The target was the flagellar secretion chaperone FliS from Parasphingorhabdus, possibly a single domain of the protein, and the binder was a nanobody.

Target sequence: MPALSYTNKASLYQNVGRESHVAGASPHQLIDILFDELMLKLDQVIRFYNAGELGRALESRAKALSILSGLQVSLDHDNGGELAAALMEIYSEAARRINQSPSEKLPEQIESAQVIIGEIASAWKAIG

Starting nanobody: DVQLVESGGGSVQAGGSLRLSCAASGRTSSVVLMAWFRQAPGKEREFVVAILRRTGYASYADSVKGRFTISVDNAKDTVYLQMNSLKPEDTAVYYCAALAIRRGSGGFYDYWGLGTQVTVSS

A model of the two together, with the target as the first chain:
């Protein structure tokens, strides 16, 4: 199954914003919502982990990774250019940091991924 | 638009070092990341490294990890590629690239330099 067909499936669920609070959102607004949700889930990983709620932290991590995968698929669909591959590599590193086995360093690992993603998200929001 | 000019290429013996520069001009505030790609004769252009300009986070191709180091000087809108322990297989034209965001388009745009030759002799 190619990455573009995954976009169609994820789009159905990702359109929850269209159904609940962002009806008629532009492609830019939809991507901005994904960045916002991703950062929220990463914050939740840290909060639940620090509260000793490892099960909830891992659930939030799974949701964050799913959102990040959707951003990667959306980037491929947009342009397909060679430099999009460079951004894909950066998203892959963020995913690697998020997906590391839980340890006492989990908050630092998540925070380092937030730094990477946050820079891109801020740039995206600035053109909105 | 963004214009990119590479410099610093040349010839060096295996084991040597070179430092490439890429100066960006124009609408540089819209640039999110800068990257180096390379193309050897008869081969497809391949990714070398990318750097996020604000945070300085860099992601390297496996073939250059530990040997190449990228940095950014945002005051000069310039990225540098320090290439150490060079091998004959590093011989290629090295291209600077920038990924920028444009208001109104909703997407990312690629800008490319003309390239600079690096030759590593055995």
């Amino acid at each position: 199954m190619p990455a573009l067909s995954y976009t169609n499936k994820a789009s159905l669920y990702q359109n929850v914003g269209r159904e609940s609070h962002v009806a008629g959102a532009s492609p830019h607004q939809l991507i901005d919502i994904l960045f916002d949700e991703l950062m929220l889930k990463l914050d939740q990983v840290i909060r639940f982990y620090n509260a000793g709620e490892l099960g909830r932290a891992l659930e939030s991590r799974a949701k964050a990774l799913s959102i990040l995968s959707g951003l990667q698929v959306s980037l491929d669909h947009d342009n397909g250019g060679e430099l999009a591959a460079a951004l894909m590599e950066i998203y892959s590193e963020a995913a690697r940091r998020i997906n590391q086995s839980p340890s006492e360093k989990l908050p630092e690992q998540i925070e380092s991924a937030q730094v990477i993603i946050g820079e891109i998200a801020s740039a995206w929001k600035a053109i909105g | 638009d963004v214009q990119l000019v590479e410099s610093g290429g040349g010839s060096v013996q295996a084991g040597g070092s070179l430092r490439l520069s890429c100066a960006a001009s124009g609408r540089t505030s819209s640039v999110v990341l800068m990257a180096w790609f390379r193309q050897a004769p008869g081969k497809e252009r391949e990714f070398v490294v990318a750097i996020l300009r604000r945070t300085g986070y860099a992601s390297y191709a496996d073939s250059v990890k530990g040997r190449f180091t990228i940095s950014v000087d945002n005051a000069k809108d310039t990225v540098y590629l320090q290439m150490n322990s060079l091998k004959p297989e590093d011989t290629a034209v090295y291209y600077c690239a920038a990924l920028a965001i444009r208001r109104g388009s909703g997407g990312f745009y690629d800008y490319w330099g003309l390239g600079t030759q690096v030759t590593v002799s055995s």

The site was largely helical. It combined nonpolar target residues, including Leu83, Leu87, Ile90, Ile116, Trp124 and Ile127, with the acidic Glu82 and Glu119. Residues are numbered sequentially along each chain, not by an antibody scheme, and every substitution was in the binder. All structures and binding effects described here were computed, not measured.

## Trial 1

With valine in place of Ile101 and glutamate in place of Asp110, both in CDR3, predicted binding was stronger. Valine kept isoleucine's packing on target Ala123, Trp124 and Ile127. Aspartate had packed on target Leu83 and hydrogen-bonded to its backbone; the longer glutamate also reached the backbone of Glu82 and lay against Gly81. That reach may have helped, although neither substitution was tested alone. The pair became the running best.

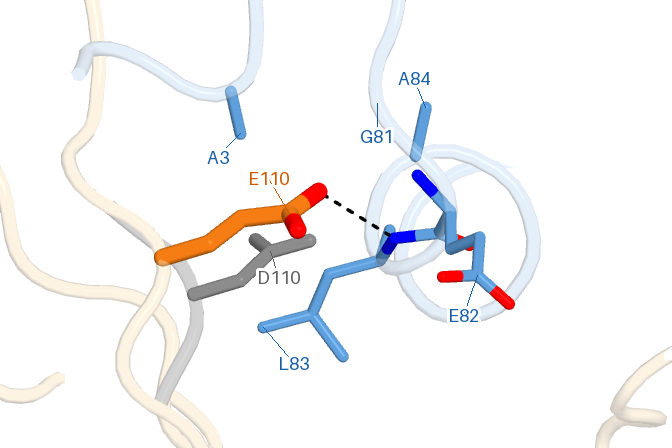
Glutamate in place of Asp110 near target Gly81, Glu82 and Leu83, with the old side chain gray, the new one orange and target residues blue. Only one of the repeated predictions is pictured each time, with dashes for its possible hydrogen bonds; only those that persist from model to model count as bonds in the text.

## Trial 2

Threonine in place of Val101 and tyrosine in place of Phe108 gave a predicted gain. Threonine gave up target Ile127 but hydrogen-bonded to the backbone of Ala123. In CDR3, Phe108 had packed on target Leu4, Tyr6, Leu87 and Trp124; tyrosine kept the last two, met Leu75 and formed a hydrogen bond with Trp124. Each new hydroxyl offered a plausible benefit, and both substitutions were carried forward.

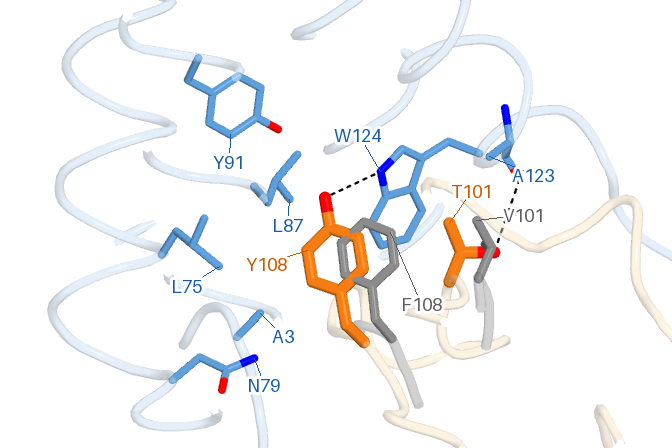
Tyrosine in place of Phe108 and threonine in place of Val101, with target Leu75, Leu87, Ala123 and Trp124.

## Trial 3

A variant with phenylalanine in place of both Leu33 (CDR1) and Tyr57 (CDR2) was predicted to bind worse. Both rings kept the earlier contacts, with Phe33 adding target Ile90 and Phe57 adding Arg97, while binder Thr101 lost its packing on target Ala123. Broader contact evidently did not ensure a better fit, and the variant was dropped.

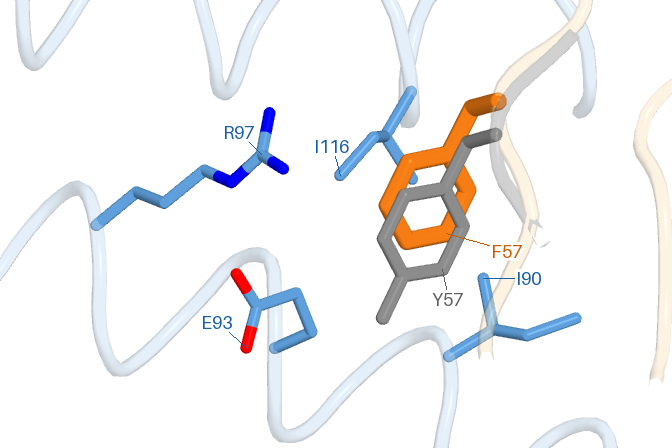
Phenylalanine in place of Tyr57, with target Ile90, Glu93, Arg97 and Ile116.

## Trial 4

Methionine in place of Leu33, threonine in place of Arg53, serine in place of Thr55 and valine in place of Thr101 left predicted binding about the same. Methionine covered target Leu83, Ala86 and Leu87 as leucine had. CDR2 positions 53 and 55 kept their hydrogen bonds to target Glu119, although serine no longer packed on it or on Val115. Valine traded threonine's hydrogen bond for contact with target Ile127. The running best was unchanged.

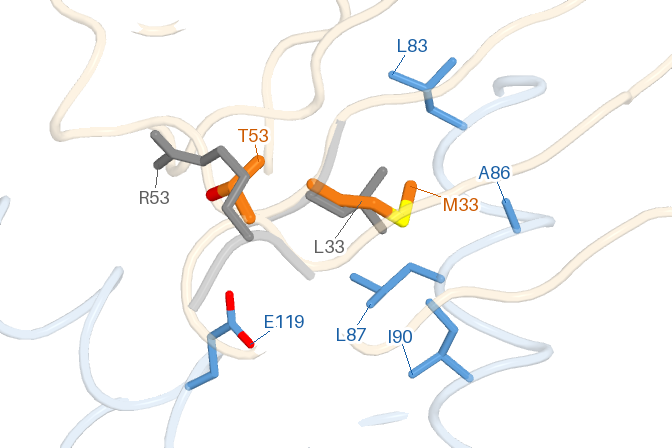
Methionine in place of Leu33 and threonine in place of Arg53, with target Leu83, Ala86, Leu87 and Glu119.

## Trial 5

Isoleucine in place of Val31, phenylalanine in place of Leu52, leucine in place of Gly106 and threonine in place of Gly107 produced a large predicted loss. The variant could not be placed reliably on the target and was discarded. Leu52 of CDR2 had rested on target Ile90, Ile116 and Glu119, whereas the other three had only grazed the surface. All four substitutions added bulk, so crowding was possible at several points.

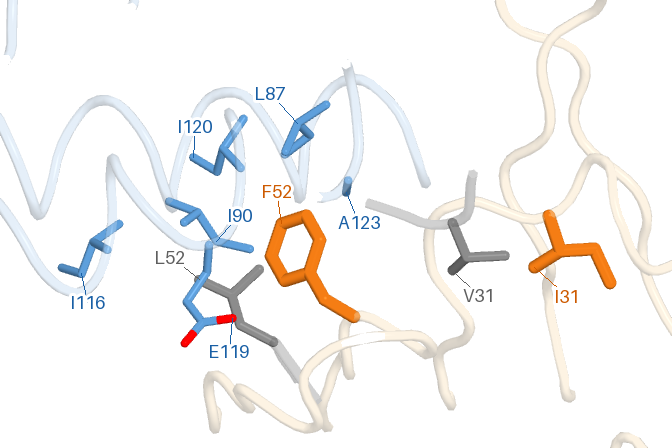
Phenylalanine in place of Leu52 and isoleucine in place of Val31, with target Ile90, Ile116, Glu119 and Ala123.

## Trial 6

Predicted binding was much weaker with tyrosine in place of Arg54 and leucine in place of Thr101. In CDR2, tyrosine preserved arginine's packing and main-chain hydrogen bond with target Glu119, but removed a positive charge beside it. Leucine lost the hydrogen bond to target Ala123 and gained Ile127, much as valine had in trial 4. The contacts did not explain so large a loss, and neither substitution was kept.

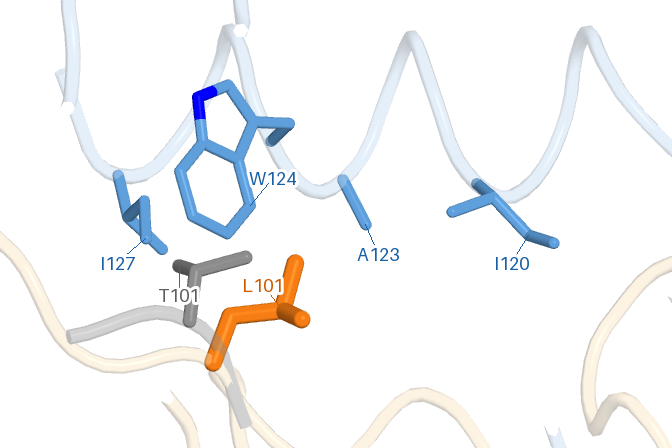
Leucine in place of Thr101, with target Ile120, Ala123, Trp124 and Ile127.

## Trial 7

Asparagine in place of Ser29 and tyrosine in place of Arg53 were computed to be unfavorable together. Position 29, at the fringe in CDR1, lost a faint contact with target Ala123. Position 53 still bonded to target Glu119 through its main chain, so the ring added no direct contact. Binder Tyr57 lost its packing on target Glu93, but that had also happened in trial 4 without a net predicted cost. The cause remained unclear, and the running best stood.

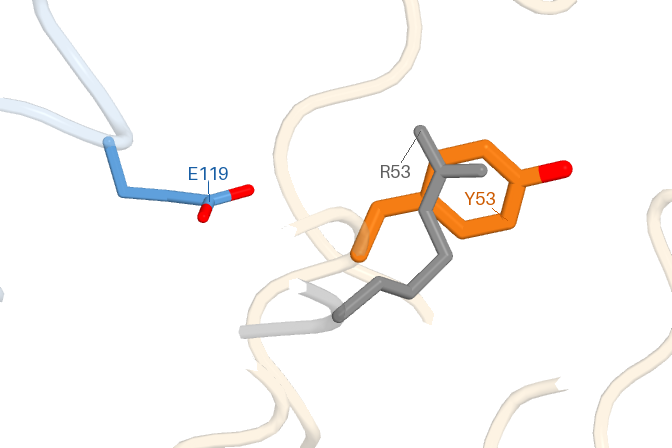
Tyrosine in place of Arg53, with target Glu119.

## Trial 8

Isoleucine in place of Leu99 and lysine in place of Arg102, both in CDR3, were predicted to be highly damaging. Isoleucine still packed on target Leu83 and Leu87, and lysine, like arginine, made only glancing contacts. Binder Thr101 exchanged packing on target Ala123 for Ile127. Branching nearer the backbone or losing the guanidinium group may have disturbed the loop, although the contacts showed little change. The pair was set aside.

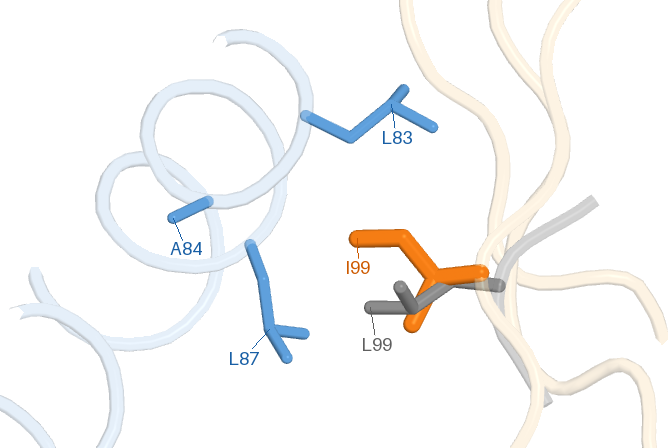
Isoleucine in place of Leu99, with target Leu83, Ala84 and Leu87.

## Trial 9

Leucine in place of Tyr57 and threonine in place of Glu110 were predicted to be tolerated, with no clear change in binding. Leucine kept target Ile90 and Ile116 but not Glu93, and the short threonine lost glutamate's hydrogen bonds to the target backbone. New contacts may have compensated, including binder Leu33 with target Ile90 and a hydrogen bond from binder Ser59 to target Glu89. The variant was not adopted.

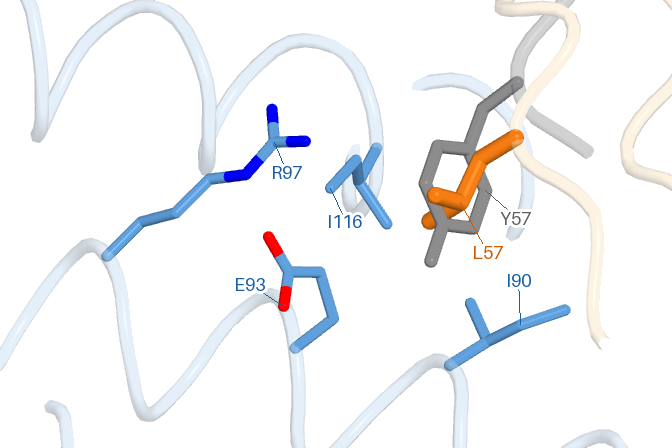
Leucine in place of Tyr57, with target Ile90, Glu93 and Ile116.

## Trial 10

With lysine in place of Arg102 and leucine in place of Tyr108, the nanobody was predicted to bind far worse. Leucine still touched target Trp124 but lost the hydrogen bond to it and the packing on Leu75 and Leu87, engaging Leu4 instead. This suggested that it filled the tyrosine's site poorly. Lys102 remained peripheral but had also featured in trial 8, so it could have contributed. Both were left behind.

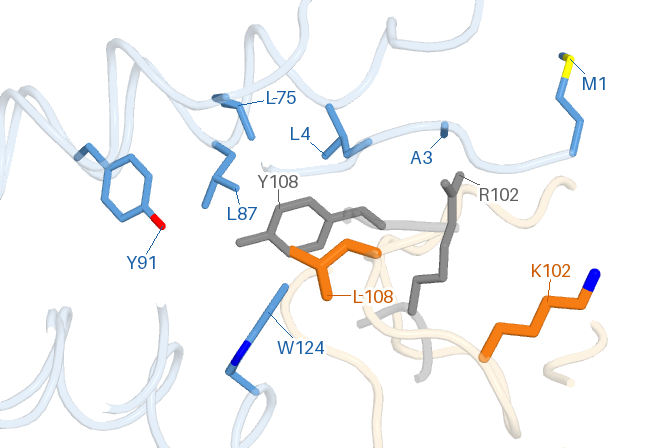
Leucine in place of Tyr108 and lysine in place of Arg102, with target Leu4, Leu75, Leu87 and Trp124.

## Trial 11

Phenylalanine in place of Leu52 and proline in place of Gly104 made predicted binding much weaker. No dependable bound arrangement emerged, and the running best was retained. As in trial 5, a ring may have been too large for leucine's place against target Ile90, Ile116 and Glu119. Alternatively, proline may have constrained CDR3 where glycine had brushed target Pro27 and His28.

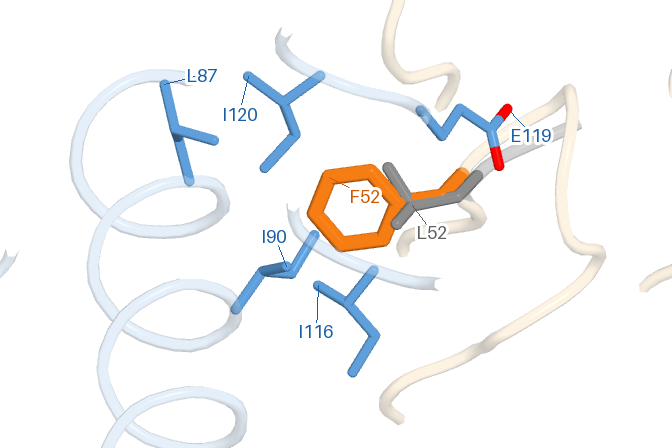
Phenylalanine in place of Leu52, laid onto the earlier design's pose, with target Ile90, Ile116 and Glu119.

## Trial 12

Leucine in place of Arg54, serine in place of Thr55, valine in place of Thr101 and lysine in place of Tyr109 were predicted to be advantageous. Leu54 and Ser55 preserved the hydrogen bonds to target Glu119, so a positive charge at 54 appeared dispensable. Val101 regained target Ile127, which binder Ser30 also met. Position 109 in CDR3 had no lasting target contact before or after. Ser55 and Val101 had been part of the neutral trial 4, which hinted at a role for Leu54 or Lys109 without isolating either. This variant became the running best.

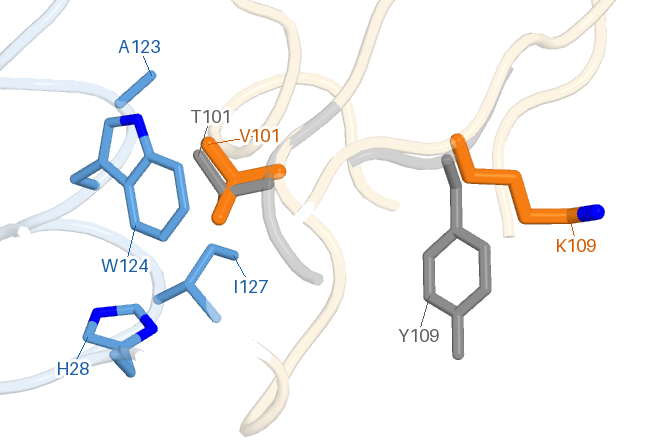
Valine in place of Thr101 and lysine in place of Tyr109, with target Ala123, Trp124 and Ile127.

## Trial 13

A large predicted loss followed from lysine in place of Arg53, valine in place of Leu54, aspartate in place of Ser105 and histidine in place of Gly107. The CDR2 contacts with target Glu119 survived. In CDR3, Asp105 stayed marginal, while His107 packed on target Asp78, which glycine had only skimmed. Binder Ser30 lost target Ile127. Added charge or bulk may have unsettled CDR3, but no single cause stood out, and none was kept.

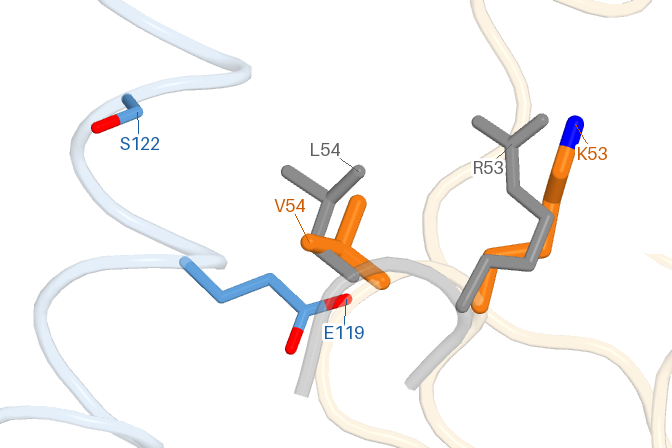
Valine in place of Leu54 and lysine in place of Arg53, with target Glu119 and Ser122.

## Trial 14

Asparagine in place of Gly106 and histidine in place of Tyr108 were computed to be strongly unfavorable. Gly106 had lain close to target Pro27, His28, Ile31 and Trp124, among others, whereas asparagine only brushed Asp76. The smaller, more polar histidine lost all of tyrosine's contacts with target Leu75, Leu87 and Trp124. This stretch of CDR3 appeared to have withdrawn from its nonpolar site, and the variant was discarded.

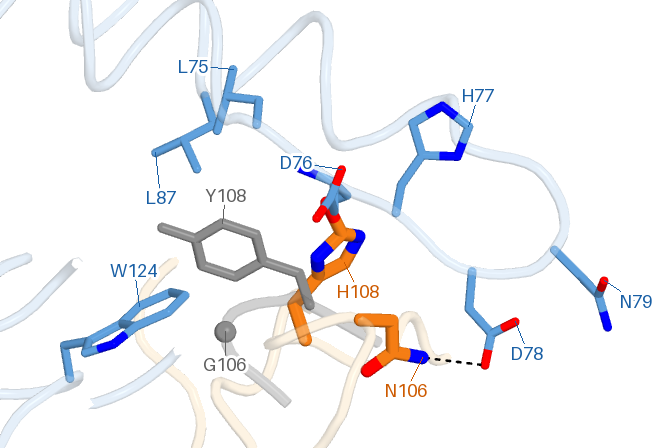
Histidine in place of Tyr108 and asparagine in place of Gly106, with target Leu75, Asp76, Asp78, Leu87 and Trp124.

## Trial 15

The variant with tryptophan in place of Ser29 and tyrosine in place of Leu52 was predicted to bind much worse. Its position on the target was uncertain, and it was dropped. Ser29 had made only slight contact with target Ala123 and Ala126, while Leu52 had been packed against the target helices. Every variant with a ring at 52 had behaved this way, suggesting limited room there, although each carried other substitutions.

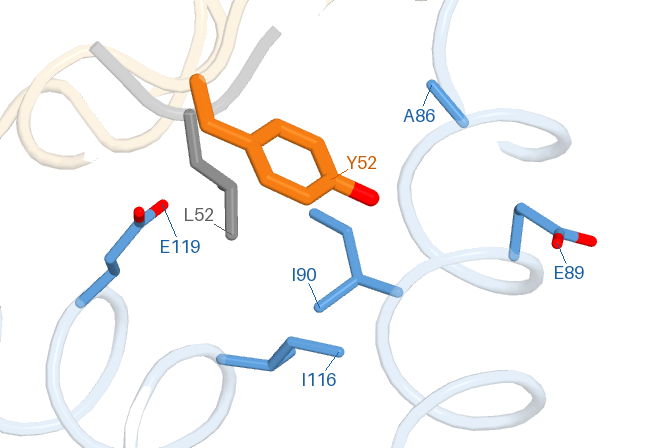
Tyrosine in place of Leu52, with target Ile90, Ile116 and Glu119.

## Trial 16

Methionine in place of Ser30, glycine in place of Leu54, lysine in place of Ser55 and serine in place of Gly107 weakened predicted binding greatly. Met30 kept target Ile127, and Ser107 remained peripheral. The clearest changes were at target Glu119: Gly54 lost its packing and main-chain hydrogen bond, Lys55 packed there but lacked serine's side-chain bond, and binder Arg53 lost its main-chain bond. A more flexible CDR2 may have held the carboxylate poorly. The running best was unchanged.

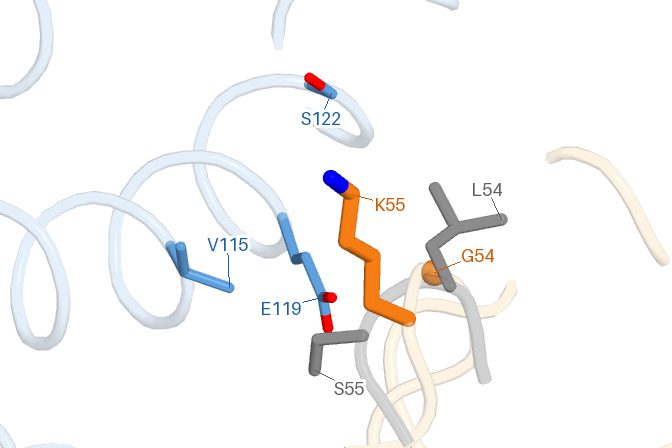
Lysine in place of Ser55 and glycine in place of Leu54, with target Val115, Glu119 and Ser122.

## Trial 17

Predicted binding was weaker with phenylalanine in place of Tyr57 and leucine in place of Tyr108. Phenylalanine retained target Ile90, Glu93 and Ile116. Leucine again lost target Leu75, Leu87 and the hydrogen bond to Trp124, although binder Val32 gained contact with Leu87, Ala123 and Trp124. The contacts pointed to position 108, but Phe57 had also accompanied the predicted loss in trial 3. Neither was carried forward.

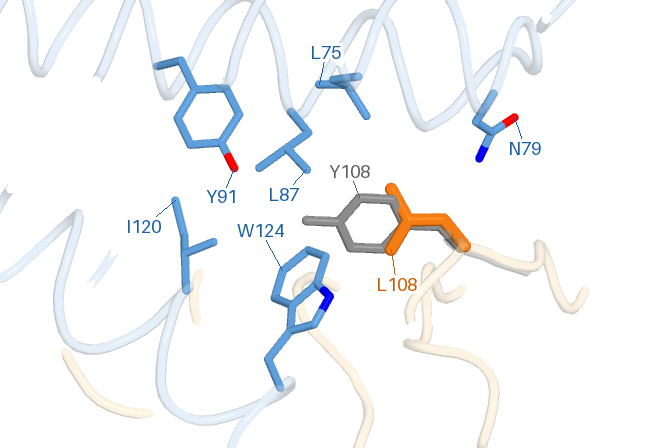
Leucine in place of Tyr108, with target Leu75, Leu87 and Trp124.

## Trial 18

Phenylalanine in place of Val101 and tyrosine in place of Glu110 caused a large predicted loss. Phe101 added target Ile120 to valine's contacts. Tyr110 removed a negative charge near target Glu82 but lost the backbone hydrogen bonds. The nanobody shifted, and its Ser30, Val32 and Leu33 lost packing contacts. Because losing those hydrogen bonds had been tolerated in trial 9, the bulk of the rings seemed the likelier cause. The variant was not retained.

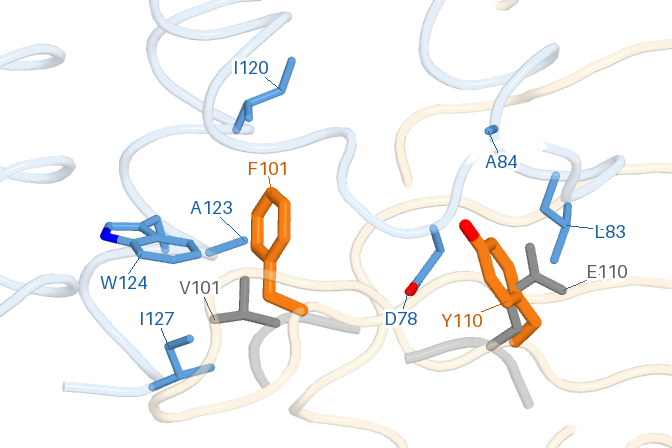
Phenylalanine in place of Val101 and tyrosine in place of Glu110, with target Leu83, Ile120, Ala123, Trp124 and Ile127.

## Overall best and target preferences

The design from trial 12 was the overall best, with a confidently modelled interface and much stronger predicted binding than the start. It differed from the starting nanobody by Leu54, Ser55, Val101, Tyr108, Lys109 and Glu110.

Final nanobody: DVQLVESGGGSVQAGGSLRLSCAASGRTSSVVLMAWFRQAPGKEREFVVAILRLSGYASYADSVKGRFTISVDNAKDTVYLQMNSLKPEDTAVYYCAALAVRRGSGGYKEYWGLGTQVTVSS

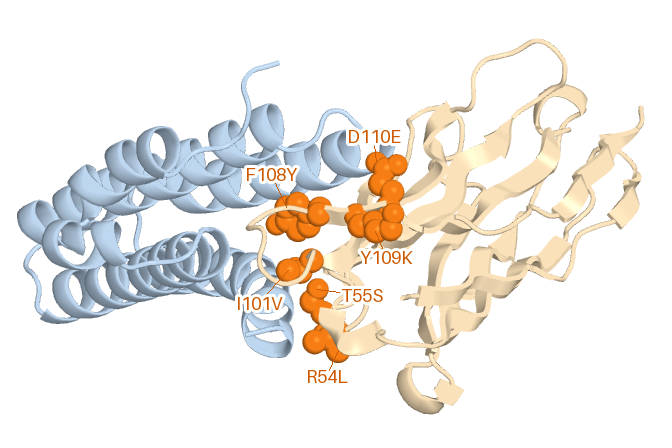
The whole final complex, with the target pale blue, the binder pale orange and side chains that differ from the start as orange spheres.

The predictions favored moderately sized nonpolar side chains along the target helices: binder Leu33 and Leu99 on target Leu83 and Leu87, Leu52 on Ile90 and Ile116, and Val101 on Ala123 and Trp124, where threonine also served. They favored tyrosine at 108, whose ring covered target Leu75, Leu87 and Trp124 and which also hydrogen-bonded to Trp124. At 57, tyrosine or leucine could cover target Ile90 and Ile116.

Target Glu119 was best met by the main chain of binder positions 53 to 55, with a small hydroxyl side chain at 55. Glutamate at 110 reached the backbone of target Glu82 and Leu83 despite the nearby like charge, although it was not essential. The unchanged framework residues Phe37, Arg45 and Trp112 also engaged target Glu82, the arginine through a salt bridge.

The predictions disfavored variants with rings at 52, side chains larger than valine at 101 once it had been shortened, leucine or histidine at 108, glycine at 54, lysine at 102, or replacements for the CDR3 glycines at 104, 106 and 107. Because substitutions were always combined, these preferences were inferences from patterns across trials.